Student: The target is the Rieske iron-sulfur subunit of a bacterial cytochrome bc1 complex.

Target sequence: MHAGGERCAVYRDDDGQVHAVSARCTHLGCLVAFNRAERAWECPCHGSRFAPDGQILQGPAVRPLEQRDI

Starting nanobody, numbered sequentially along the chain: QVQLQESGGGLVQAGGSLRLSCAASERNFSKYTFGWFRQAPGREREFLAQINPAGDIIYYAESVKDRTTISRDNAKNTVYLEMNNLNADDTGIYFCAATYSNLDDSPEYVQYWGQGTQVTVSS

Folding the sequences together gives this model.
Amino acid sequence: MHAGGERCAVYRDDDGQVHAVSARCTHLGCLVAFNRAERAWECPCHGSRFAPDGQILQGPAVRPLEQRDI
Amino acid sequence: QVQLQESGGGLVQAGGSLRLSCAASERNFSKYTFGWFRQAPGREREFLAQINPAGDIIYYAESVKDRTTISRDNAKNTVYLEMNNLNADDTGIYFCAATYSNLDDSPEYVQYWGQGTQVTVSS
Repeated sequence: MHAGGERCAVYRDDDGQVHAVSARCTHLGCLVAFNRAERAWECPCHGSRFAPDGQILQGPAVRPLEQRDI
Repeated sequence: QVQLQESGGGLVQAGGSLRLSCAASERNFSKYTFGWFRQAPGREREFLAQINPAGDIIYYAESVKDRTTISRDNAKNTVYLEMNNLNADDTGIYFCAATYSNLDDSPEYVQYWGQGTQVTVSS
């Protein structure tokens, strides 16, 4: 269980575009971290990866990260 | 060693806004992720927001994301927290926090805490 409740993750790219998603990986709920070099949200638990907008790049997750309005 | 000093607390009317500042020791500022936490009386310290060294990766607690903004000014060695539409549940001590690593986890990974600044929301 993650302390501090649910989190919204935000990435601001070089063009100024804001990408906001739920920080919860859709596989087992670990908090994702953004890898700037790969331009992907990465789950540290089982290696799922997601595009800046939350779309799946790599499983085991099978659902995108939920989008957020910021 | 990083020294953190919060300011900007005090009494605020419900529906109002706050802007807190956290001044950090100068040499190490640009290498740290900074965050803001708060603690109401009788409750555990709760995460509000964090911002990475470059300022382009930010996390907000979902409960406050619609009314909260974290920012940093690396030239001034200062981190800011703005929060709008305050209510009595926002009363508490607000802490600035710093860590070298990615702060996408719980507060147990914080390396340095500020002294805290009291915010009191009157209804």

Tutor: Structures and outcomes here are computed rather than measured, with each effect drawn from comparing predicted interfaces.

Student: The first step puts tryptophan in place of the binder's Ile57 and valine in place of Ile58 in CDR2, and phenylalanine in place of Asp104 in CDR3. Ile57 rests against target Phe34, while Ile58 and Asp104 make backbone hydrogen bonds to target Val10 and Arg7. Does this strengthen, weaken or preserve binding?

Tutor: It weakens it greatly, by this estimate. No reliable binding arrangement emerges, so no single substitution can be blamed. The starting design remains the template, the best so far, on which the next step builds.

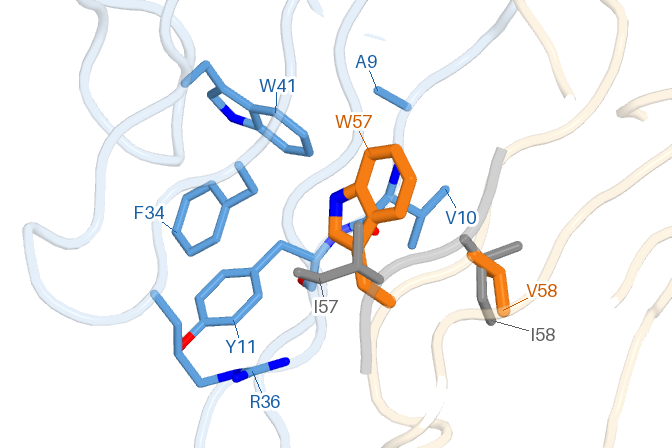
Tryptophan and valine in place of Ile57 and Ile58, overlaid on the earlier pose near target Val10 and Phe34, with old side chains gray, new ones orange and target residues blue. Throughout, dashed lines are the polar contacts of just the one model drawn; only those that persist from model to model count as bonds in the text.

Student: Next come tyrosine in place of Asp56, lysine in place of Tyr59 and proline in place of Asp104. In CDR2, Asp56 pairs backbones with target Arg12 and forms a salt bridge with target Arg36. Tyr59 touches target Ala9 and Ala23 and hydrogen-bonds to the target's Val32 backbone. Does this sacrifice binding strength?

Tutor: Yes, predicted strength falls sharply, and the binder cannot be placed with confidence. Losing those side-chain contacts may contribute.

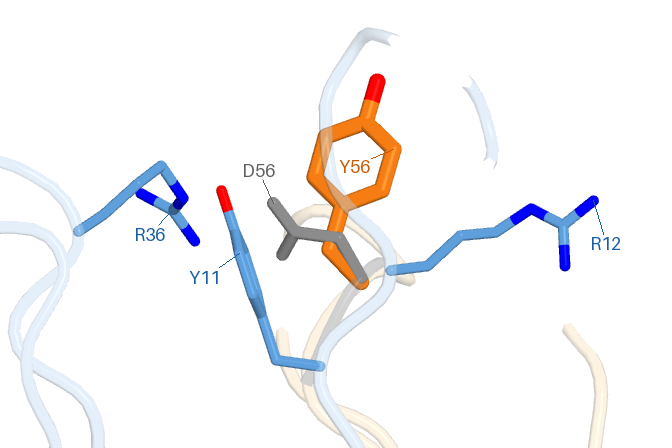
Tyrosine in place of Asp56, overlaid on the earlier pose near target Arg12 and Arg36.

Student: Is it beneficial to combine serine in place of Gln50, a CDR2 residue grazing target Arg7, with serine in place of Asp56 and leucine in place of Ile57?

Tutor: No, it is predicted to be very detrimental. The binder's position becomes uncertain, and the missing Asp56 charge is only one possible cause.

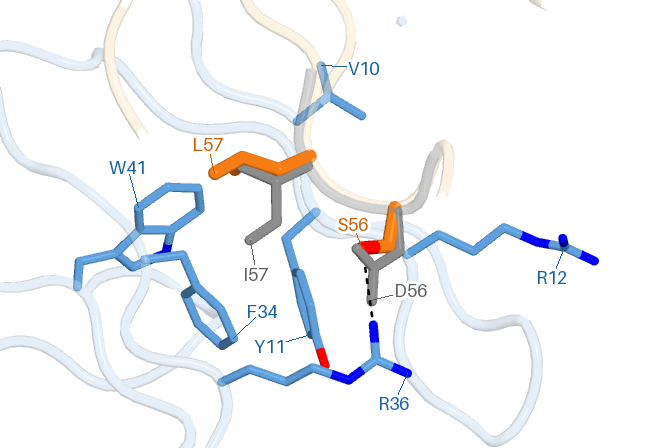
Serine and leucine in place of Asp56 and Ile57, near target Arg12, Phe34 and Arg36.

Student: Does isoleucine in place of Asp104 alone, where the backbone bonds to target Arg7, give the target a stronger partner?

Tutor: No, a roughly equivalent one in the prediction, so the template stays. Ile104 makes no lasting contact, which suggests that the aspartate and its hydrogen bond are dispensable here.

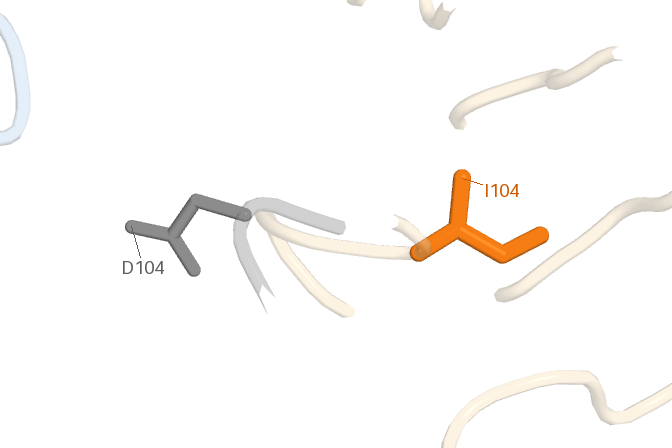
Isoleucine in place of Asp104, with the old binder overlaid on the new pose and no target residue close enough to draw.

Student: Consider valine in place of Ile57, beside target Phe34, with aspartate in place of Ser101 and alanine in place of Asp105 in CDR3. Ser101 has no stable contact, and Asp105 grazes target Arg7. What is your estimate for binding?

Tutor: It strengthens, by this estimate, and all three enter the template. Val57 lies against both Phe34 and Trp41 of the target. A smaller branched side chain may fit those rings better, though the credit cannot be separated. Asp101 makes no stable contact, and Ala105 still only grazes Arg7.

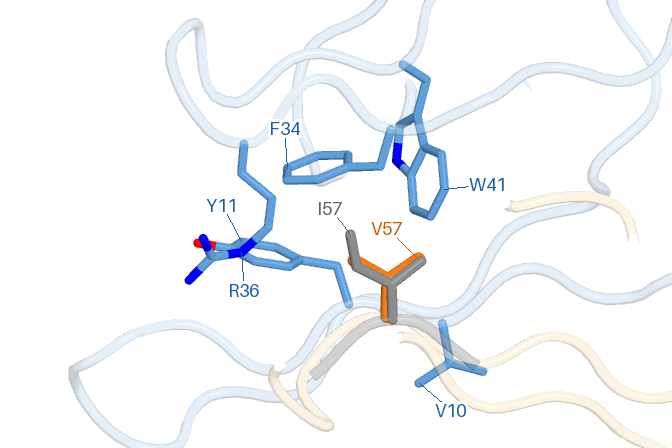
Valine in place of Ile57, near target Phe34 and Trp41.

Student: Do glutamate in place of Pro107 and aspartate in place of Tyr109 sacrifice strength? Neither original CDR3 residue keeps contact with the target.

Tutor: No, predicted strength improves, and both are carried forward. Neither new residue keeps contact either, so the contacts do not explain the gain.

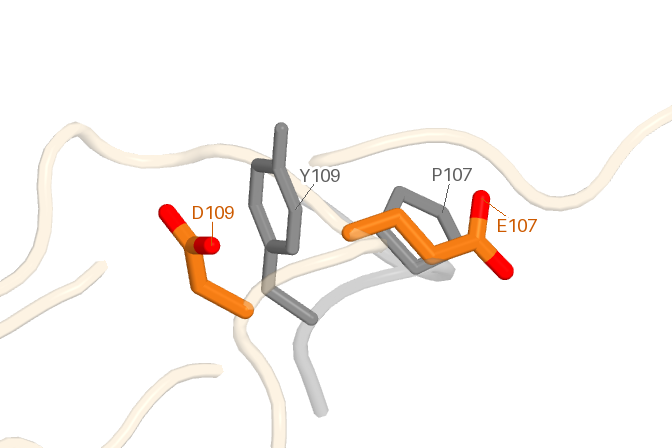
Glutamate and aspartate in place of Pro107 and Tyr109, with no target residue close enough to draw.

Student: Can glutamate in place of Ala54, a CDR2 residue just brushing target Arg36, be regarded as beneficial?

Tutor: No, it is predicted to be inconsequential and is not kept. Glu54 leans on Arg36 and forms a salt bridge, perhaps adding little because the binder's Asp56 already pairs with that charge.

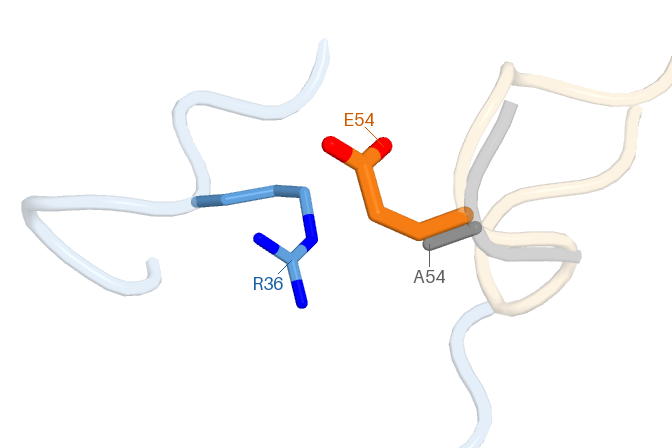
Glutamate in place of Ala54, near target Arg36.

Student: Now take leucine in place of Val57, phenylalanine in place of Asn102 and glutamine in place of Ala105. Val57 touches target Phe34 and Trp41, Asn102 in CDR3 has no lasting contact, and Ala105 brushes target Arg7. Is this a stronger partner?

Tutor: No, a much weaker one is predicted, with no dependable pose. All three side chains grow, so crowding is possible, but there are no contacts to confirm it.

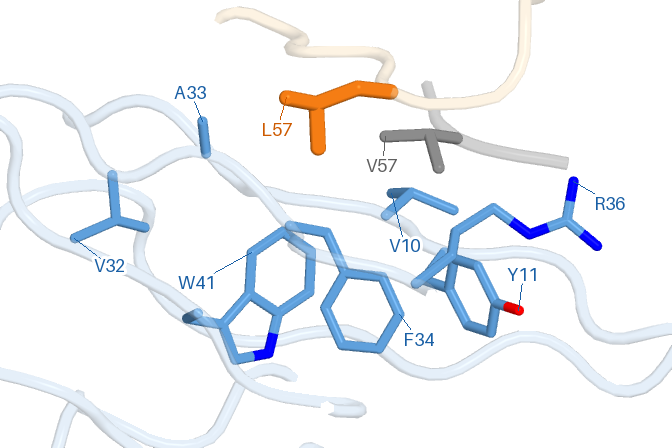
Leucine in place of Val57, near target Phe34 and Trp41.

Student: Does leucine in place of Asp56, the partner of target Arg12 and Arg36, strengthen, weaken or preserve binding?

Tutor: It weakens it greatly, by this estimate. Leu56 keeps the backbone bond with Arg12 but loses the salt bridge to Arg36. Leucine is similar in shape but uncharged, so this lone substitution points to the carboxylate as important.

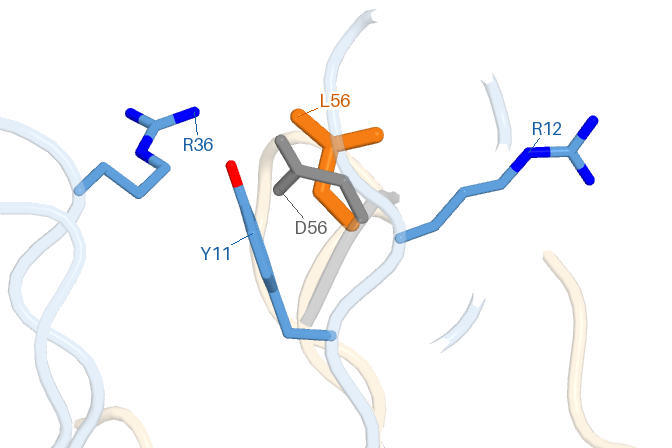
Leucine in place of Asp56, near target Arg12 and Arg36.

Student: What about tryptophan in place of Gly55, glutamine in place of Asp56 and aspartate in place of Ser106? Gly55 in CDR2 skims target Arg12, and Ser106 in CDR3 skims target Arg7. Is strength sacrificed?

Tutor: Yes, modelled strength drops. Trp55 lies against Arg12, and Asp106 against target His2. Gln56 touches target Tyr11 and hydrogen-bonds to target Arg12 and Asp14. These additions apparently fail to make up for the lost salt bridge.

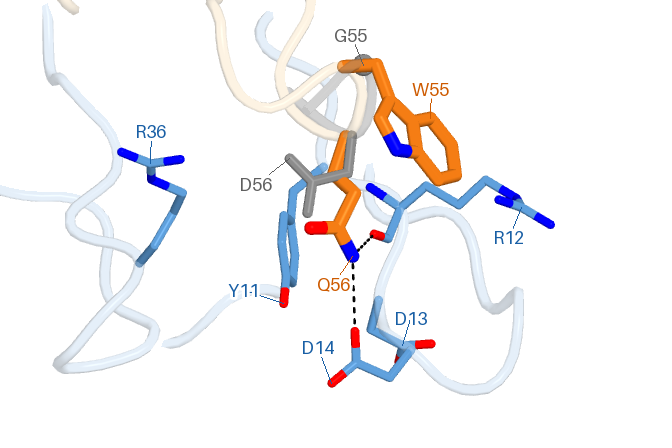
Glutamine and tryptophan in place of Asp56 and Gly55, near target Tyr11, Arg12, Asp14 and Arg36.

Student: Is serine in place of Asp56 beneficial alongside valine in place of Ile58, which pairs backbones with target Val10?

Tutor: No, the computed effect is strongly detrimental. Both backbone pairings survive, and Val58 adds contact with Val10, but the salt bridge goes. The binder's Tyr59 and Lys65 also lose hydrogen bonds to the target backbone at Val32 and Asp69, suggesting a wider loosening.

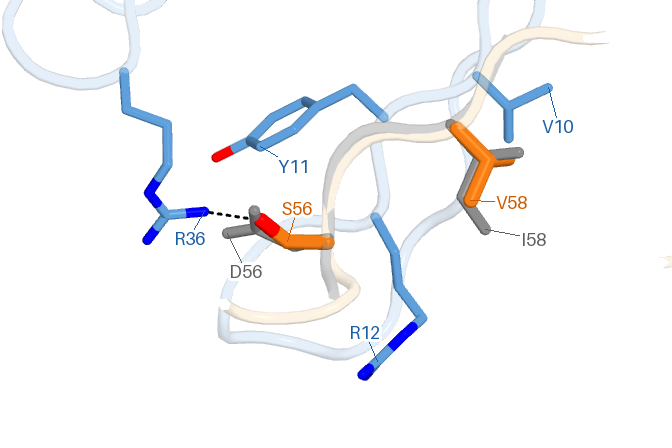
Serine and valine in place of Asp56 and Ile58, near target Val10, Arg12 and Arg36.

Student: In the current template, Asp104 only grazes target Arg7. Does isoleucine in place of Asp104 make a stronger partner here?

Tutor: Yes, a stronger one is predicted, and it becomes the template. Ile104 makes a backbone hydrogen bond to Arg7, and the binder's Leu103 now meets target Leu31. The same substitution is neutral in the starting design, so the intervening changes may let CDR3 settle differently.

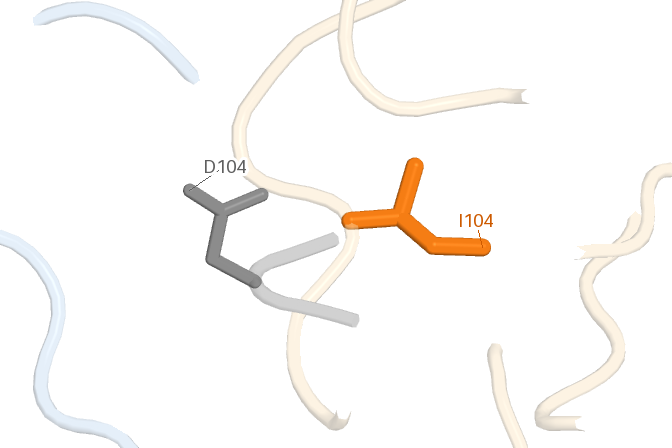
Isoleucine in place of Asp104, with no target residue close enough to draw.

Student: How do you estimate binding with phenylalanine in place of Val57 and aspartate in place of Tyr59? Val57 contacts target Phe34 and Trp41, and Tyr59 contacts target Ala9, Ala23 and Val32.

Tutor: It weakens greatly, by this estimate. Phe57 touches Ala9 and Trp41 but leaves Phe34. Asp59 trades the tyrosine's contacts for a salt bridge with target Arg7, and the binder's Glu62 loses its packing against target Cys8. A new charge pair seems poor compensation for disturbed nonpolar packing.

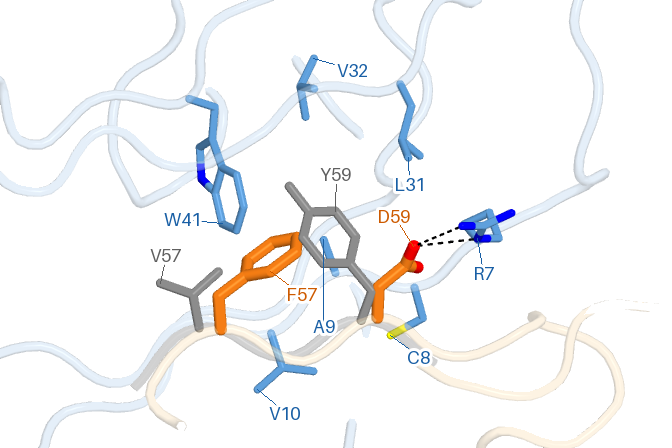
Aspartate and phenylalanine in place of Tyr59 and Val57, near target Arg7, Ala9 and Trp41.

Student: Do aspartate in place of Ala54 and valine in place of Asn102 sacrifice strength? The originals lightly touch target Arg36 and Phe34, respectively.

Tutor: No, predicted strength is about preserved, and the template stays. Val102 has no stable contact, while Asp54 forms a salt bridge with Arg36. As with glutamate, a second acid there appears redundant.

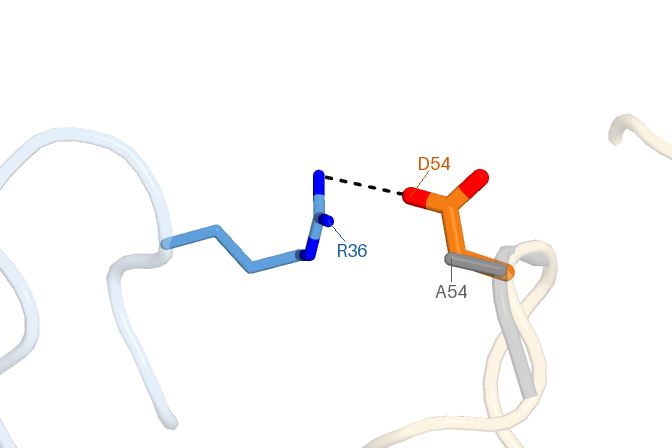
Aspartate in place of Ala54, near target Arg36.

Student: Are tyrosine in place of Asp56 and leucine in place of Val57 beneficial, where the originals meet target Arg12, Arg36, Phe34 and Trp41?

Tutor: No, they are predicted to be detrimental. Leu57 keeps both aromatic contacts, and Tyr56 keeps the backbone bond while resting on target Tyr11 and Arg36. The binder's Tyr60 and Lys65 gain contact with target Val10 and Arg68, though Lys65 loses its bond to target Asp69. Extra packing probably cannot replace the charge pair.

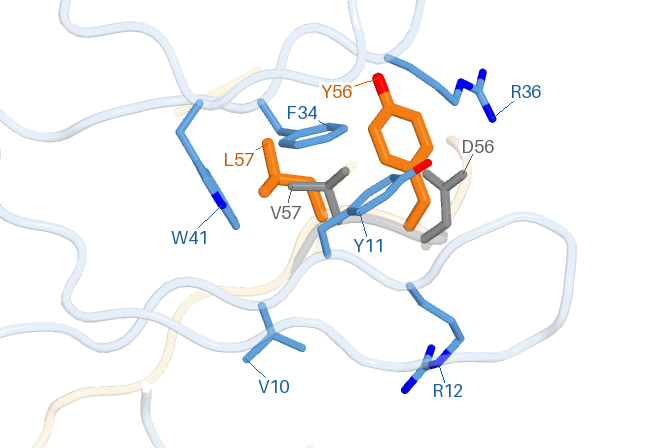
Tyrosine and leucine in place of Asp56 and Val57, near target Tyr11, Phe34, Arg36 and Trp41.

Student: Take glutamate in place of Asp56, tryptophan in place of Ile104 and isoleucine in place of Ala105. Both CDR3 residues now make backbone hydrogen bonds to target Arg7. Does the target get a stronger partner?

Tutor: No, a far weaker one is expected, and no convincing pose appears. The charge at 56 is retained, so glutamate's extra length or the bulk in CDR3 could be responsible.

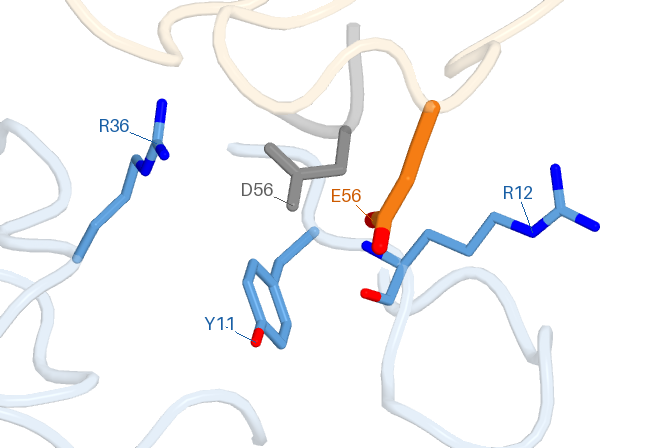
Glutamate in place of Asp56, near target Arg12 and Arg36.

Student: Does tyrosine in place of Val57 alone, against target Phe34 and Trp41, strengthen, weaken or preserve binding?

Tutor: It weakens it greatly, by this estimate. Tyr57 touches target Tyr11 and Phe34 but loses Trp41. The binder's Tyr59 now reaches Trp41 and the Phe34 backbone, and Asp56 meets Tyr11. Despite these added contacts, the large ring likely forces a poorer fit.

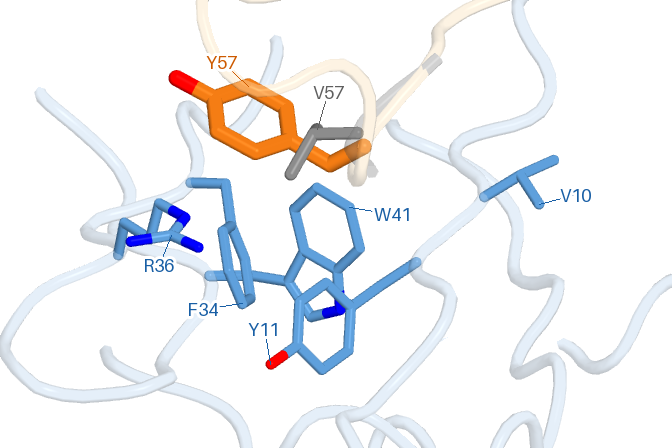
Tyrosine in place of Val57, near target Tyr11, Phe34 and Trp41.

Student: Is strength sacrificed with tryptophan in place of Asn52, a CDR2 residue skimming target Arg36, plus tyrosine in place of Asp56 and phenylalanine in place of Tyr59?

Tutor: Yes, predicted strength falls steeply, leaving no trustworthy pose. Removing the Asp56 charge and the Tyr59 hydroxyl, the likely donor to target Val32, may matter, as may the added bulk.

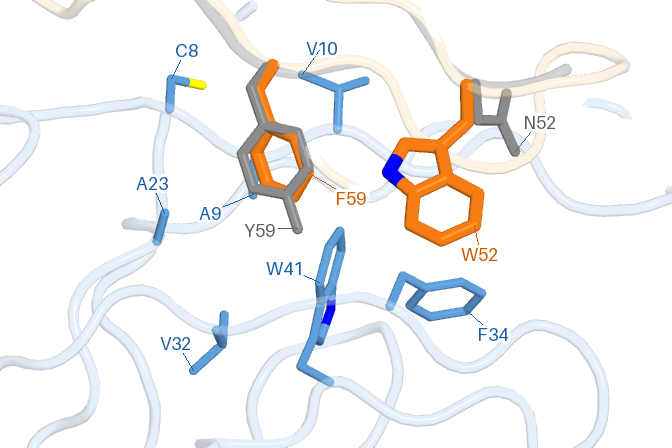
Phenylalanine and tryptophan in place of Tyr59 and Asn52, overlaid on the earlier pose near target Ala9, Ala23, Val32 and Phe34.

Student: Which design is best overall?

Tutor: The one carrying Val57, Asp101, Ile104, Ala105, Glu107 and Asp109. Its interface is confidently modelled, and it is predicted to bind far better than the start.

Its sequence is: QVQLQESGGGLVQAGGSLRLSCAASERNFSKYTFGWFRQAPGREREFLAQINPAGDVIYYAESVKDRTTISRDNAKNTVYLEMNNLNADDTGIYFCAATYDNLIASEEDVQYWGQGTQVTVSS

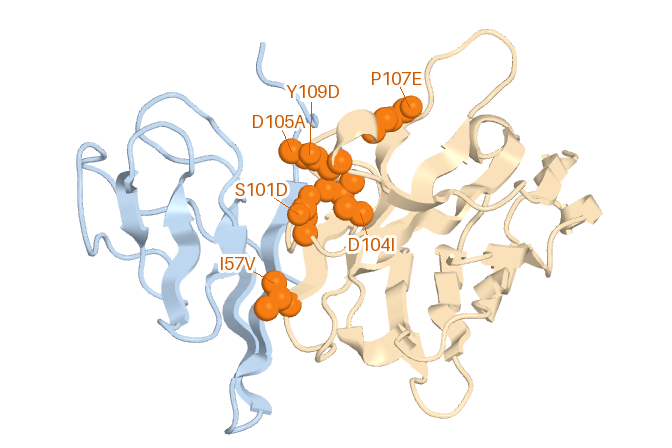
The whole final complex, with the target pale blue, the binder pale orange and side chains that differ from the start as orange spheres.

Student: What does this target want from a binder?

Tutor: The predictions favor backbone pairing from binder positions 56, 58, 60 and 62 to target Arg12, Val10, Cys8 and Glu6. Along that stretch they favor aspartate at 56 for target Arg36, a compact nonpolar residue such as valine at 57 for target Phe34 and Trp41, and probably tyrosine at 59, though it is never changed alone. Framework Phe47, Glu62 and Lys65 contact target Arg7, Arg68 and Asp69, but their alternatives are untested.

In CDR3, the predictions favor acids at 107 and 109 as a pair, and isoleucine at 104 once the other retained substitutions are present, with the backbone at 104 and 105 bonding to target Arg7. They show no gain from an extra acid at 54, and they argue against replacing Asp56 or putting a large ring at 57.